# Mutating a nanobody against an HNH domain-containing protein

The target was an HNH domain-containing protein from Pseudomonadota, possibly one domain of a larger chain: MNLLIPIHATQPVRRTDISIKSKYTAYKVDLRTDFLKKCGYCGTADYYSGGQRGFHIDHFAPKIKFAHLINEYKNLVYCCPICNLGKSDDWPGDDPKTSFLNDIGYVDPCLPLYLDHIARDKSGQIVALTNLGKYIHTKLKLNLKRRQICWLLDKMESQLQILDKIIAEDEENLELLKAFRLVTKQYLEHIGILKSE

The starting binder was a nanobody: EVQLVESGGGLVQPGGSLRLSCAASGGTLDDDFMGWFRQAPGKEREFVAAIFVEYGVAAYADSVKGRFTISADNSKNTAYLQMNSLKPEDTAVYYCAKELFFDWADWGQGTLVTVSS

A model of the two together, with the target as the first chain:
């Protein structure tokens, strides 16, 4: 069995001491912080989609069906445009407290339960672990290559940063310099793929 | 969370050898950097060796080059530090570490190596 990687290295957690605001749009800075600048559903960093301005506030229980929750902080998710548009106002019924039924619906990404349904494989592809996971995966288009490439770019950036530190400790080590060049070349190739998407 | 447990420390005579092990749990080593650091009494923690596990490329501090070898065995989720030709100045607590987010973030509790006649 291949090892699976959690969608979030650090689980997003909504702060409980949030000051009440009159419009949900006023919470965007707070949501960005609580979701670590990443999409709640797919984990994509917001700088791949225009930063805070390019990201969306999703109403987990959709606002068109549940208007009384429109400004409730605990119902808000920081998310990328693709996940928000894919989920849209889709919901399994008429109860905002029942987010899934019969393998149809959604799980709040701030709940550990989300990780039982959605993960990432070693190649960086997002995979569904359950039938409910398959529903979510399809609706949010979690199979898009863009999501894999962005995750790989972030991983390679981390590798380059650590390589730079290690090279500073062993400056004449040609094998380290060759590894740095190899990861840099892969990084640039993936940037090229992202630009053609 | 990754947890790291070092073992293999002990008392050894100058010129002797020891093999330190760092077993990881709660994660894998295969795409990560693993490192060994040491701290002698009254001194700051210093770099000893690191391995970029994916590419099998290792780095060493000048003071240990040619004497120490870092390696990793992904099937056992374990990193190793083979220490040969040990000197009294190698006496320290040895820590293994794993990278996270641009820095060495996950640390073991340490294993004592004493090189003394």
């Amino acid at each position: 069995m291949n090892l699976l990687i959690p969608i979030h290295a650090t689980q997003p957690v909504r702060r409980t001491d949030i000051s009440i605001k009159s419009k949900y749009t006023a919470y965007k800075v707070d949501l960005r912080t609580d979701f670590l600048k990443k999409c709640g559903y797919c984990g994509t960093a917001d700088y791949y989609s225009g930063g805070q301005r390019g990201f969306h506030i999703d109403h987990f229980a959709p606002k068109i069906k549940f208007a009384h929750l429109i400004n409730e902080y605990k119902n808000l998710v920081y998310c990328c445009p693709i996940c928000n548009l894919g989920k849209s106002d889709d919901w399994p019924g008429d109860d905002p407290k029942t987010s899934f039924l019969n393998d149809i619906g959604y799980v709040d990404p701030c709940l550990p339960l989300y990780l039982d349904h959605i993960a990432r494989d070693k190649s960086g592809q997002i995979v569904a672990l359950t039938n409910l996971g398959k529903y979510i995966h399809t609706k949010l288009k979690l199979n898009l290559k863009r999501r894999q490439i962005c995750w790989l770019l972030d991983k390679m950036e981390s590798q380059l940063q650590i390589l730079d530190k290690i090279i500073a400790e062993d400056e004449e080590n040609l094998e380290l310099l060759k590894a740095f060049r190899l990861v840099t070349k892969q990084y640039l190739e993936h940037i090229g793929i992202l630009k053609s998407e | 969370e990754v947890q790291l447990v070092e073992s293999g420390g002990g008392l050894v005579q100058p010129g002797g050898s020891l093999r330190l092990s760092c077993a990881a749990s709660g994660g894998t080593l295969d795409d990560d950097f693993m490192g060994w650091f040491r701290q002698a009494p009254g001194k700051e923690r210093e770099f000893v060796a690191a391995i970029f596990v994916e590419y099998g490329v290792a780095a060493y501090a000048d003071s240990v080059k040619g004497r120490f070898t870092i390696s990793a065995d992904n099937s056992k989720n374990t990193a190793y530090l083979q220490m040969n030709s040990l000197k009294p100045e190698d006496t320290a607590v040895y820590y293994c570490a794993k990278e996270l987010f641009f820095d060495w973030a996950d640390w073991g509790q340490g294993t004592l190596v004493t090189v003394s006649s």

The site lay mainly on the target's helices, where Ile162, Leu163, Ile166, Leu176, Ala179 and Val183 formed a hydrophobic patch, bordered by charged residues such as Lys155, Lys165 and Asp170. The binder approached it with all three CDR loops and some framework. Residues are numbered sequentially along each chain, not by an antibody scheme.

All structures and outcomes here were computed, not measured. Each design was built on and compared with the best one so far, called the reference.

## F33A

The binder's Phe33, in CDR1, rested against target Gln159, Ile162, Leu163 and Ile166. Were the binder to take on F33A, the predicted result would be a large loss of binding. No reliable pose emerged, probably because a methyl group cannot cover the hydrophobic surface that the ring did.

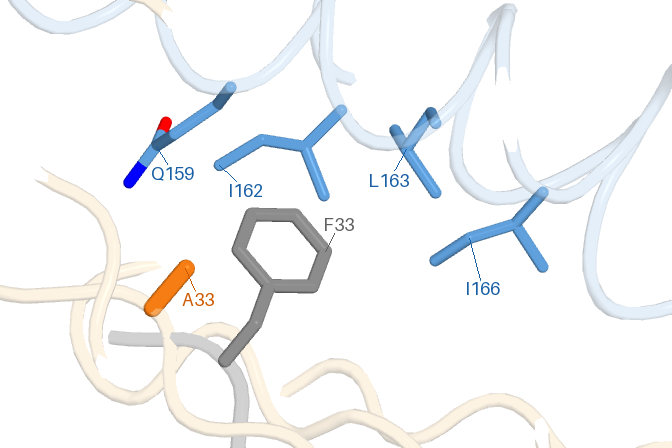
F33A beside target Gln159, Ile162, Leu163 and Ile166, with the old side chain gray, the new one orange and target residues blue. The close-ups each come from a single predicted structure, whose polar contacts are dashed; only those that persist from model to model count as bonds in the text.

## F33Y

F33Y added a hydroxyl to the ring lying on those same four target residues. With it in place, the binder was predicted to fall far short of the reference, and its placement was uncertain. The hydroxyl may have lacked room, or a partner to make up for the water it would shed on burial.

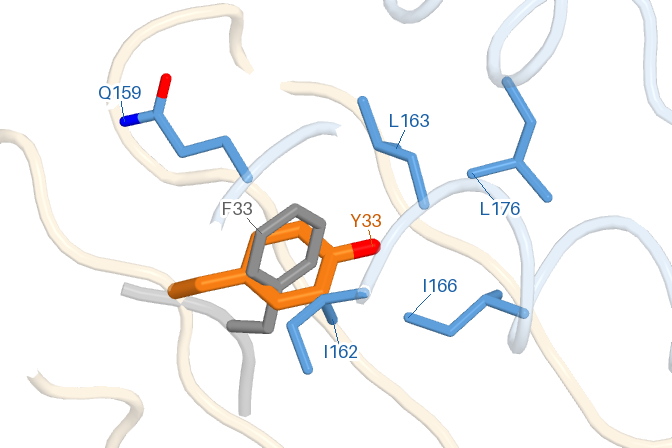
F33Y with target Gln159, Ile162, Leu163, Ile166 and Leu176.

## F33Y+Y55I+E99D

Two mutations accompanied F33Y here. The binder's Tyr55, in CDR2, had touched target Leu182 and Val183, while Glu99, in CDR3, had leaned on target Ile162. In predicted binding, the advantage went heavily to the reference. The variant had no dependable pose, but F33Y had done as much alone, so little could be learned about its companions.

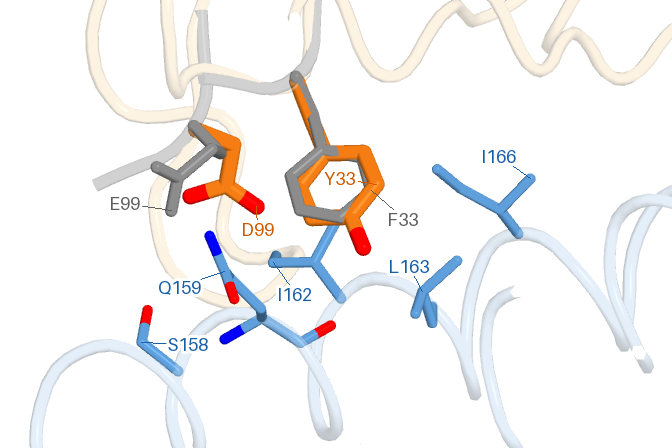
F33Y and E99D laid onto the reference pose, with target Ser158, Gln159, Ile162, Leu163 and Ile166.

## D30E+D31Y+F33G

In CDR1, Asp30 had formed a salt bridge with target Lys122, Asp31 another with target Lys155, and Phe33 had covered the hydrophobic patch. Modelling of D30E+D31Y+F33G indicated severely impaired binding, without a trustworthy pose. Losing the ring could explain this, as it did for alanine, though removing the charge at 31 may have contributed.

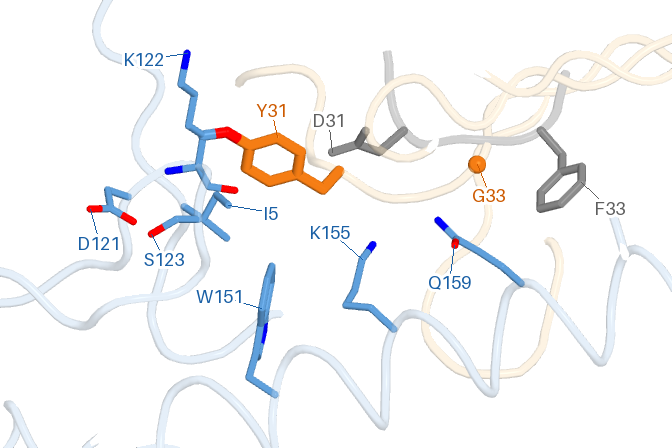
D31Y and F33G with target Ile5, Asp121, Lys122, Ser123, Trp151, Lys155 and Gln159.

## F33R

F33R put a long, positively charged side chain where the ring had met target Ile162, Leu163 and Ile166. The binder's predicted hold loosened sharply, and no clear pose remained. Burying a charge among aliphatic side chains is costly, which likely mattered here.

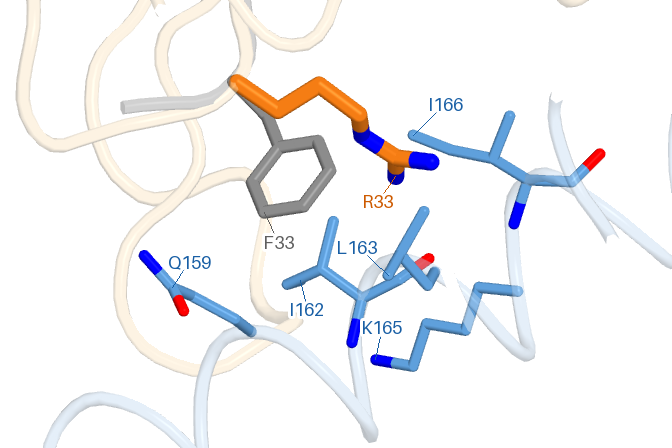
F33R laid onto the reference pose, with target Gln159, Ile162, Leu163, Lys165 and Ile166.

## F33W

F33W offered a larger aromatic ring to Phe33's hydrophobic neighbors on the target. Were the binder to adopt it, binding would be expected to drop steeply. The complex could not be placed with confidence. Together with tyrosine, this suggested a space fitted closely to phenylalanine, where being aromatic was not enough.

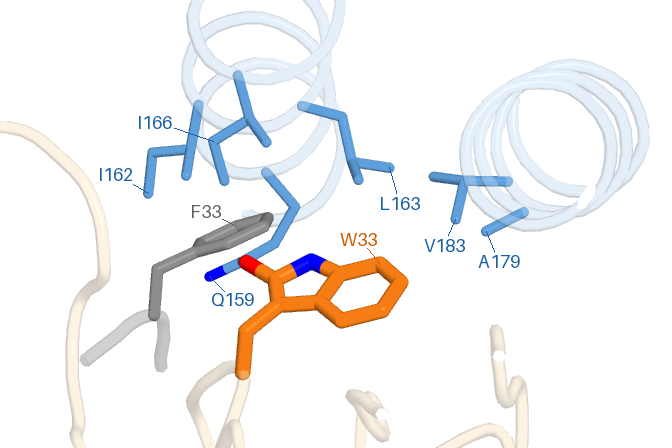
F33W with target Gln159, Ile162, Leu163, Ile166, Ala179 and Val183.

## F52D+F101I+F102L

The binder's Phe52, in CDR2, had nestled against target Gln159, Leu163, Ala179 and Val183. In CDR3, Phe101 had only grazed target Ala9 and Ser158, while Phe102 lay along Glu157, Ser158 and Gln161, its backbone hydrogen-bonded to Lys165. With F52D+F101I+F102L in place, the modelled binder badly underperformed the reference and found no settled pose. A carboxylate in the oily surroundings of position 52 was a plausible cause, though not an isolated one.

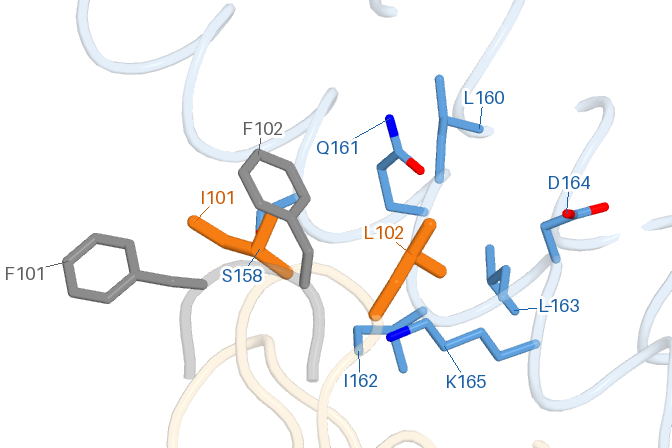
F102L and F101I laid onto the reference pose, with target Ser158 and Leu160 through Lys165.

## D31Y+F33L+F101Y

This design replaced Asp31, the partner of target Lys155, along with Phe33 on the patch and the lightly engaged Phe101. The predicted comparison plainly favored the reference.

The pose shifted. Tyr31 met target Lys122, Ser123, Trp151 and Leu152 and hydrogen-bonded to the Ser123 backbone, Tyr101 touched target Ala9, and the binder's Asp32 took over the salt bridge to Lys155. Leu33 kept target Gln159 and Ile162 but lost Leu163 and Ile166. Binder Asp30, Phe47 and Ala50 also let go of Lys122, Glu169 and Ile166, respectively. New contacts at the rim apparently could not repay these losses.

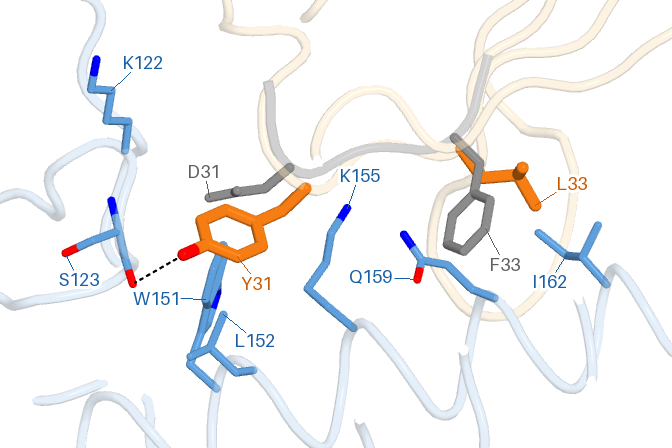
D31Y and F33L, with the old binder laid onto the new pose, beside target Lys122, Ser123, Trp151, Leu152, Lys155, Gln159 and Ile162.

## A50G+F52S+F102L

In CDR2, Ala50 had touched target Ile166 and Phe52 had reached Leu163, Ala179 and Val183; in CDR3, Phe102 had lain beside target Gln161. The computed result for A50G+F52S+F102L was greatly weakened binding, with no credible pose. Both CDR2 mutations stripped carbon from the hydrophobic contact, a likely reason, though the three effects could not be separated.

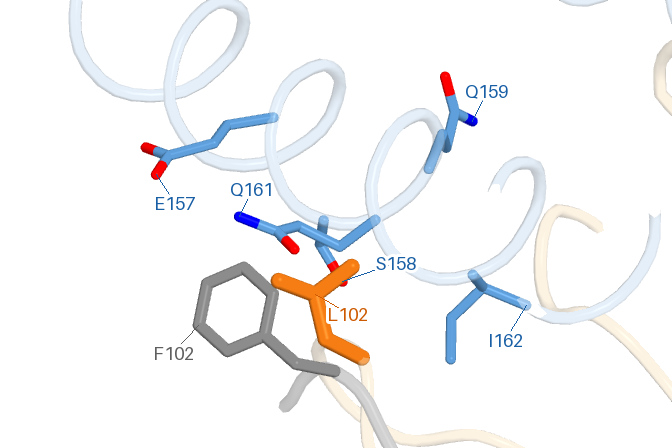
F102L laid onto the reference pose, with target Glu157, Ser158, Gln159, Gln161 and Ile162.

## F33T+V57I+F101G

Alongside Phe33 on the patch, this design changed Val57, which had contacted target Glu175 and Leu176, and Phe101, which had brushed Ala9 and Ser158. With F33T+V57I+F101G, the predicted grip on the target plainly slackened, and the pose was uncertain. Threonine was probably too small and polar to stand in for the ring. The drop was milder than for single mutations at 33, but no contacts were available to explain why.

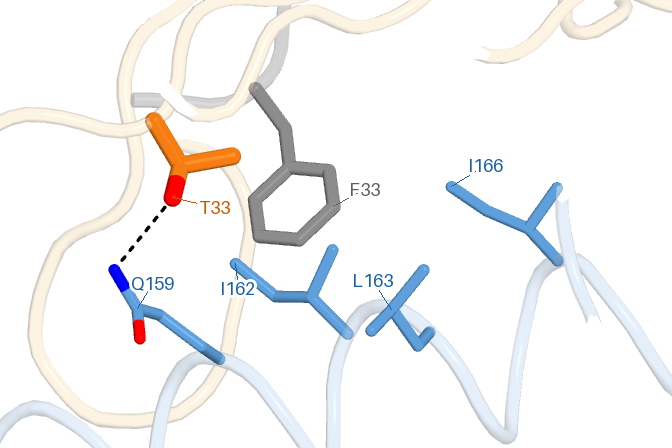
F33T with target Gln159, Ile162, Leu163 and Ile166.

## F52L+A59Y+F102E

Phe52 had sat on the target's hydrophobic patch, Ala59 against target Asp170 and Leu176, and Phe102 next to target Glu157. Were the binder to carry F52L+A59Y+F102E, it would be predicted to lose much of its binding. No convincing pose was found. Leucine might have underfilled its space, tyrosine might have crowded its neighbors, or glutamate might have been repelled by Glu157.

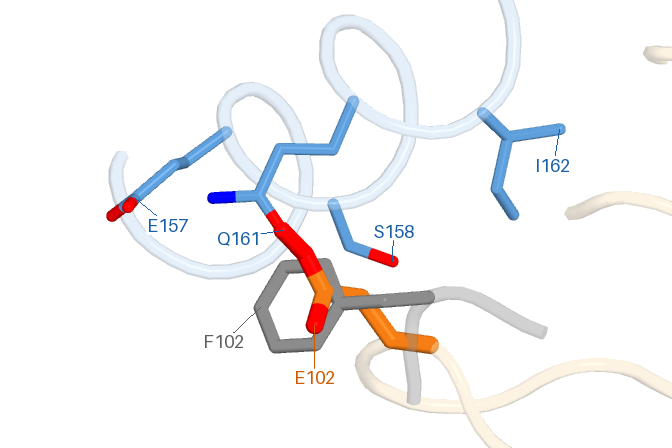
F102E with target Glu157, Ser158, Gln161 and Ile162.

## T28V+E54H+E99M

The binder's Thr28 had touched target Leu3, Glu54 had skimmed Gln159, and Glu99 had rested on Ile162. With T28V+E54H+E99M in place, the binder appeared in the model to trail the reference by a wide margin, with no firm pose. The modest original contacts did not explain so large a change.

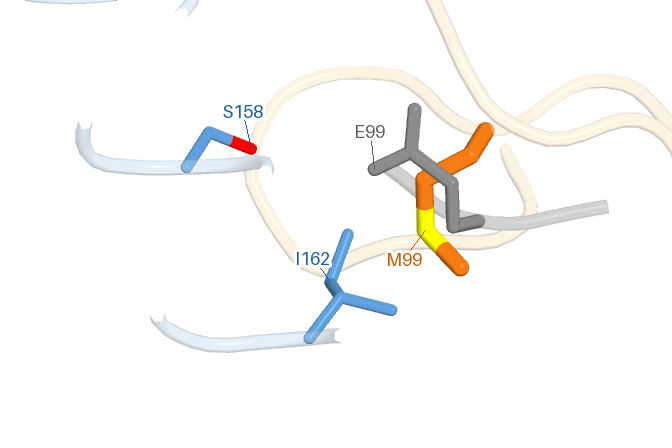
E99M with target Ser158 and Ile162.

## F101G

F101G, on its own, removed the CDR3 ring that had made only glancing contact with target Ala9 and Ser158. In predicted binding, the advantage went strongly to the variant, which became the reference.

The Gly101 backbone hydrogen-bonded to target Ser158, while the backbone bond from the binder's Phe102 to target Lys165 disappeared. That exchange alone hardly explained the gain. More likely, shedding an underused ring and gaining glycine's flexibility let the loop settle against the helix.

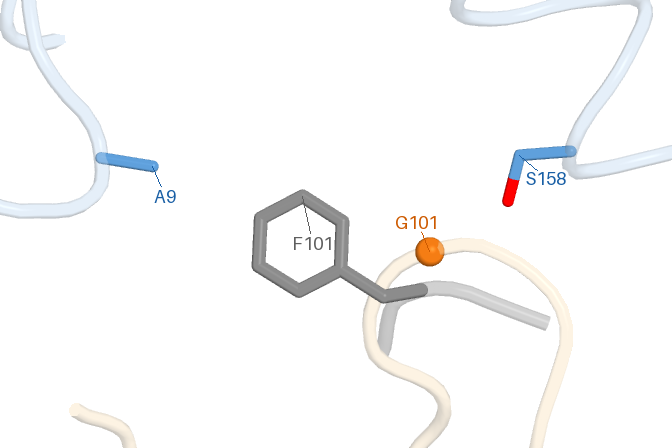
F101G with target Ala9 and Ser158.

## A50F

A50F replaced the methyl group touching target Ile166 with a benzyl side chain. The model indicated heavily impaired binding against the new reference and gave no reliable pose. Although the chemistry suited a hydrophobic patch, alanine already reached the target, so a ring probably had nowhere to go.

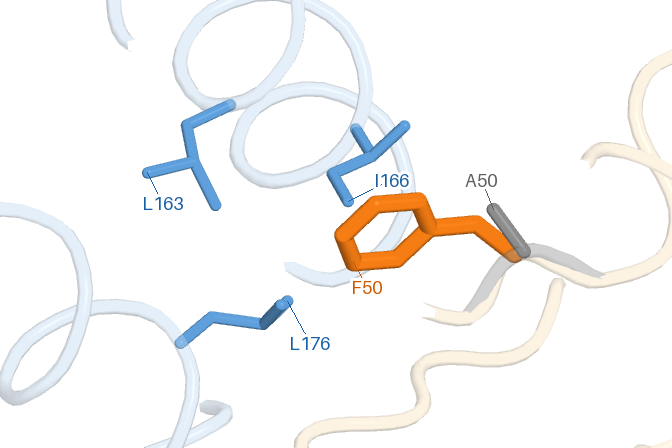
A50F laid onto the reference pose, with target Leu163, Ile166 and Leu176.

## D31N+F33Y+G101S

In the reference, Asp31 paired with target Lys155 and made a backbone hydrogen bond to Gln159, Phe33 covered the patch, and Gly101 bonded to target Ser158. With D31N+F33Y+G101S, the computed hold weakened drastically and the pose became uncertain. Tyrosine at 33 was again the likeliest cause, leaving the other two mutations hard to judge.

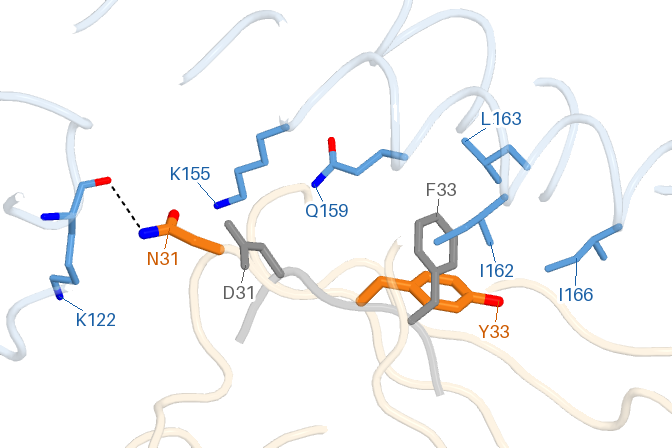
F33Y and D31N with target Lys122, Lys155, Gln159, Ile162, Leu163 and Ile166.

## Y55Q+E99S+F102S

Tyr55 had lain on target Leu182 and Val183, Glu99 on Ile162, and Phe102 along Glu157, Ser158 and Gln161. Were the binder to take on Y55Q+E99S+F102S, the predicted result would be a clear improvement in binding. All three were carried into the reference, alongside F101G.

Gln55 only brushed target Ala179, Leu182 and Val183, and Ser99 still touched Ile162. Ser102 contacted and hydrogen-bonded to target Gln161 and restored the backbone bond to Lys165, while Gly101 lost its bond to Ser158. A small hydroxyl side chain may suit this polar stretch of helix, but no single mutation could be given the credit.

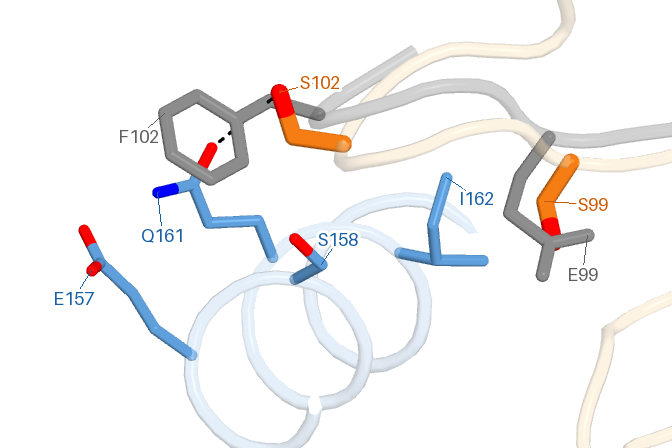
F102S and E99S with target Glu157, Ser158, Gln161 and Ile162.

## L29I+D30S+G56N

The binder's Leu29 and Gly56 had no lasting contact with the target, whereas Asp30 formed the salt bridge to target Lys122. With L29I+D30S+G56N in place, the binder was predicted to roughly match the reference, which was kept. None of the new residues engaged the target consistently, so the salt bridge seemed dispensable, perhaps because charge pairs at a water-exposed edge often add little.

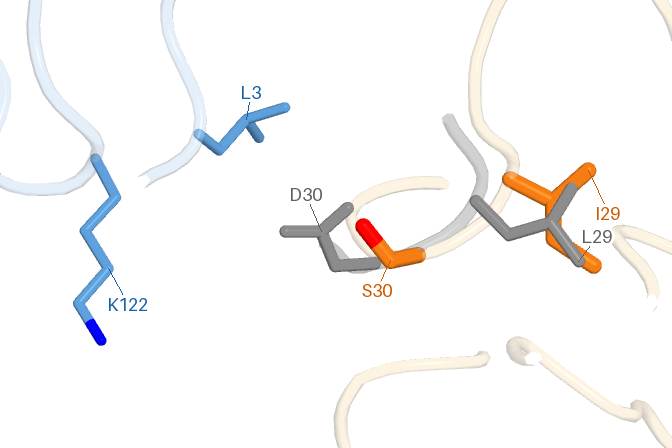
D30S and L29I with target Leu3 and Lys122.

## What the target wants from a binder

The best design carried Y55Q+E99S+F101G+F102S: EVQLVESGGGLVQPGGSLRLSCAASGGTLDDDFMGWFRQAPGKEREFVAAIFVEQGVAAYADSVKGRFTISADNSKNTAYLQMNSLKPEDTAVYYCAKSLGSDWADWGQGTLVTVSS

Its predicted binding was far better than the starting nanobody's, though confidence in the modelled interface was only moderate.

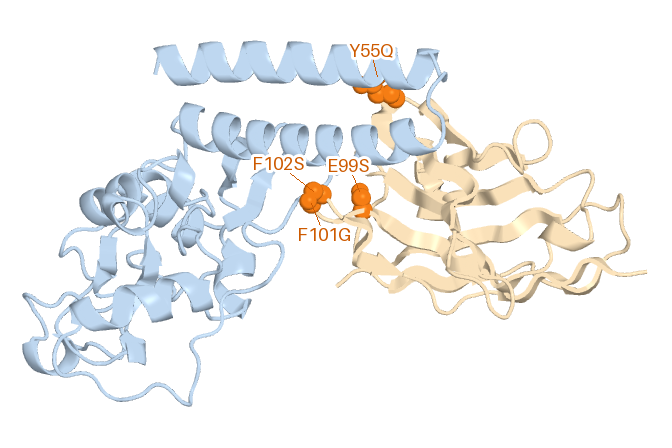
The whole final complex, with the target pale blue, the binder pale orange and side chains that differ from the start as orange spheres.

The predictions favored a closely fitted hydrophobic center. The binder's Phe33 covered target Ile162, Leu163 and Ile166, and every design that replaced it fared worse, whether with something smaller, larger or charged. Phe52, on target Leu163 and Val183, also looked worth keeping, although it was only changed in combinations. Position 50 favored alanine over a bulky ring beside target Ile166, which the binder's Trp104 also touched.

In CDR3, the predictions favored small residues. Glycine at 101 gave the one gain traceable to a single mutation, while serines at 99 and 102 helped as a set with Gln55.

Around that center, the best design kept salt bridges from binder Asp31, Lys65 and Asp103 to target Lys155, Asp170 and Lys165, respectively, and backbone bonds from Ala58 and Tyr60 to target Asn173 and Asp170. None was tested in isolation. The binder's Asp62 sat near the like-charged target Asp170, a possible liability that went untested. Overall, the predictions argued against putting charge, polar groups or extra bulk into the hydrophobic center, and against giving up its packing for contacts at the rim.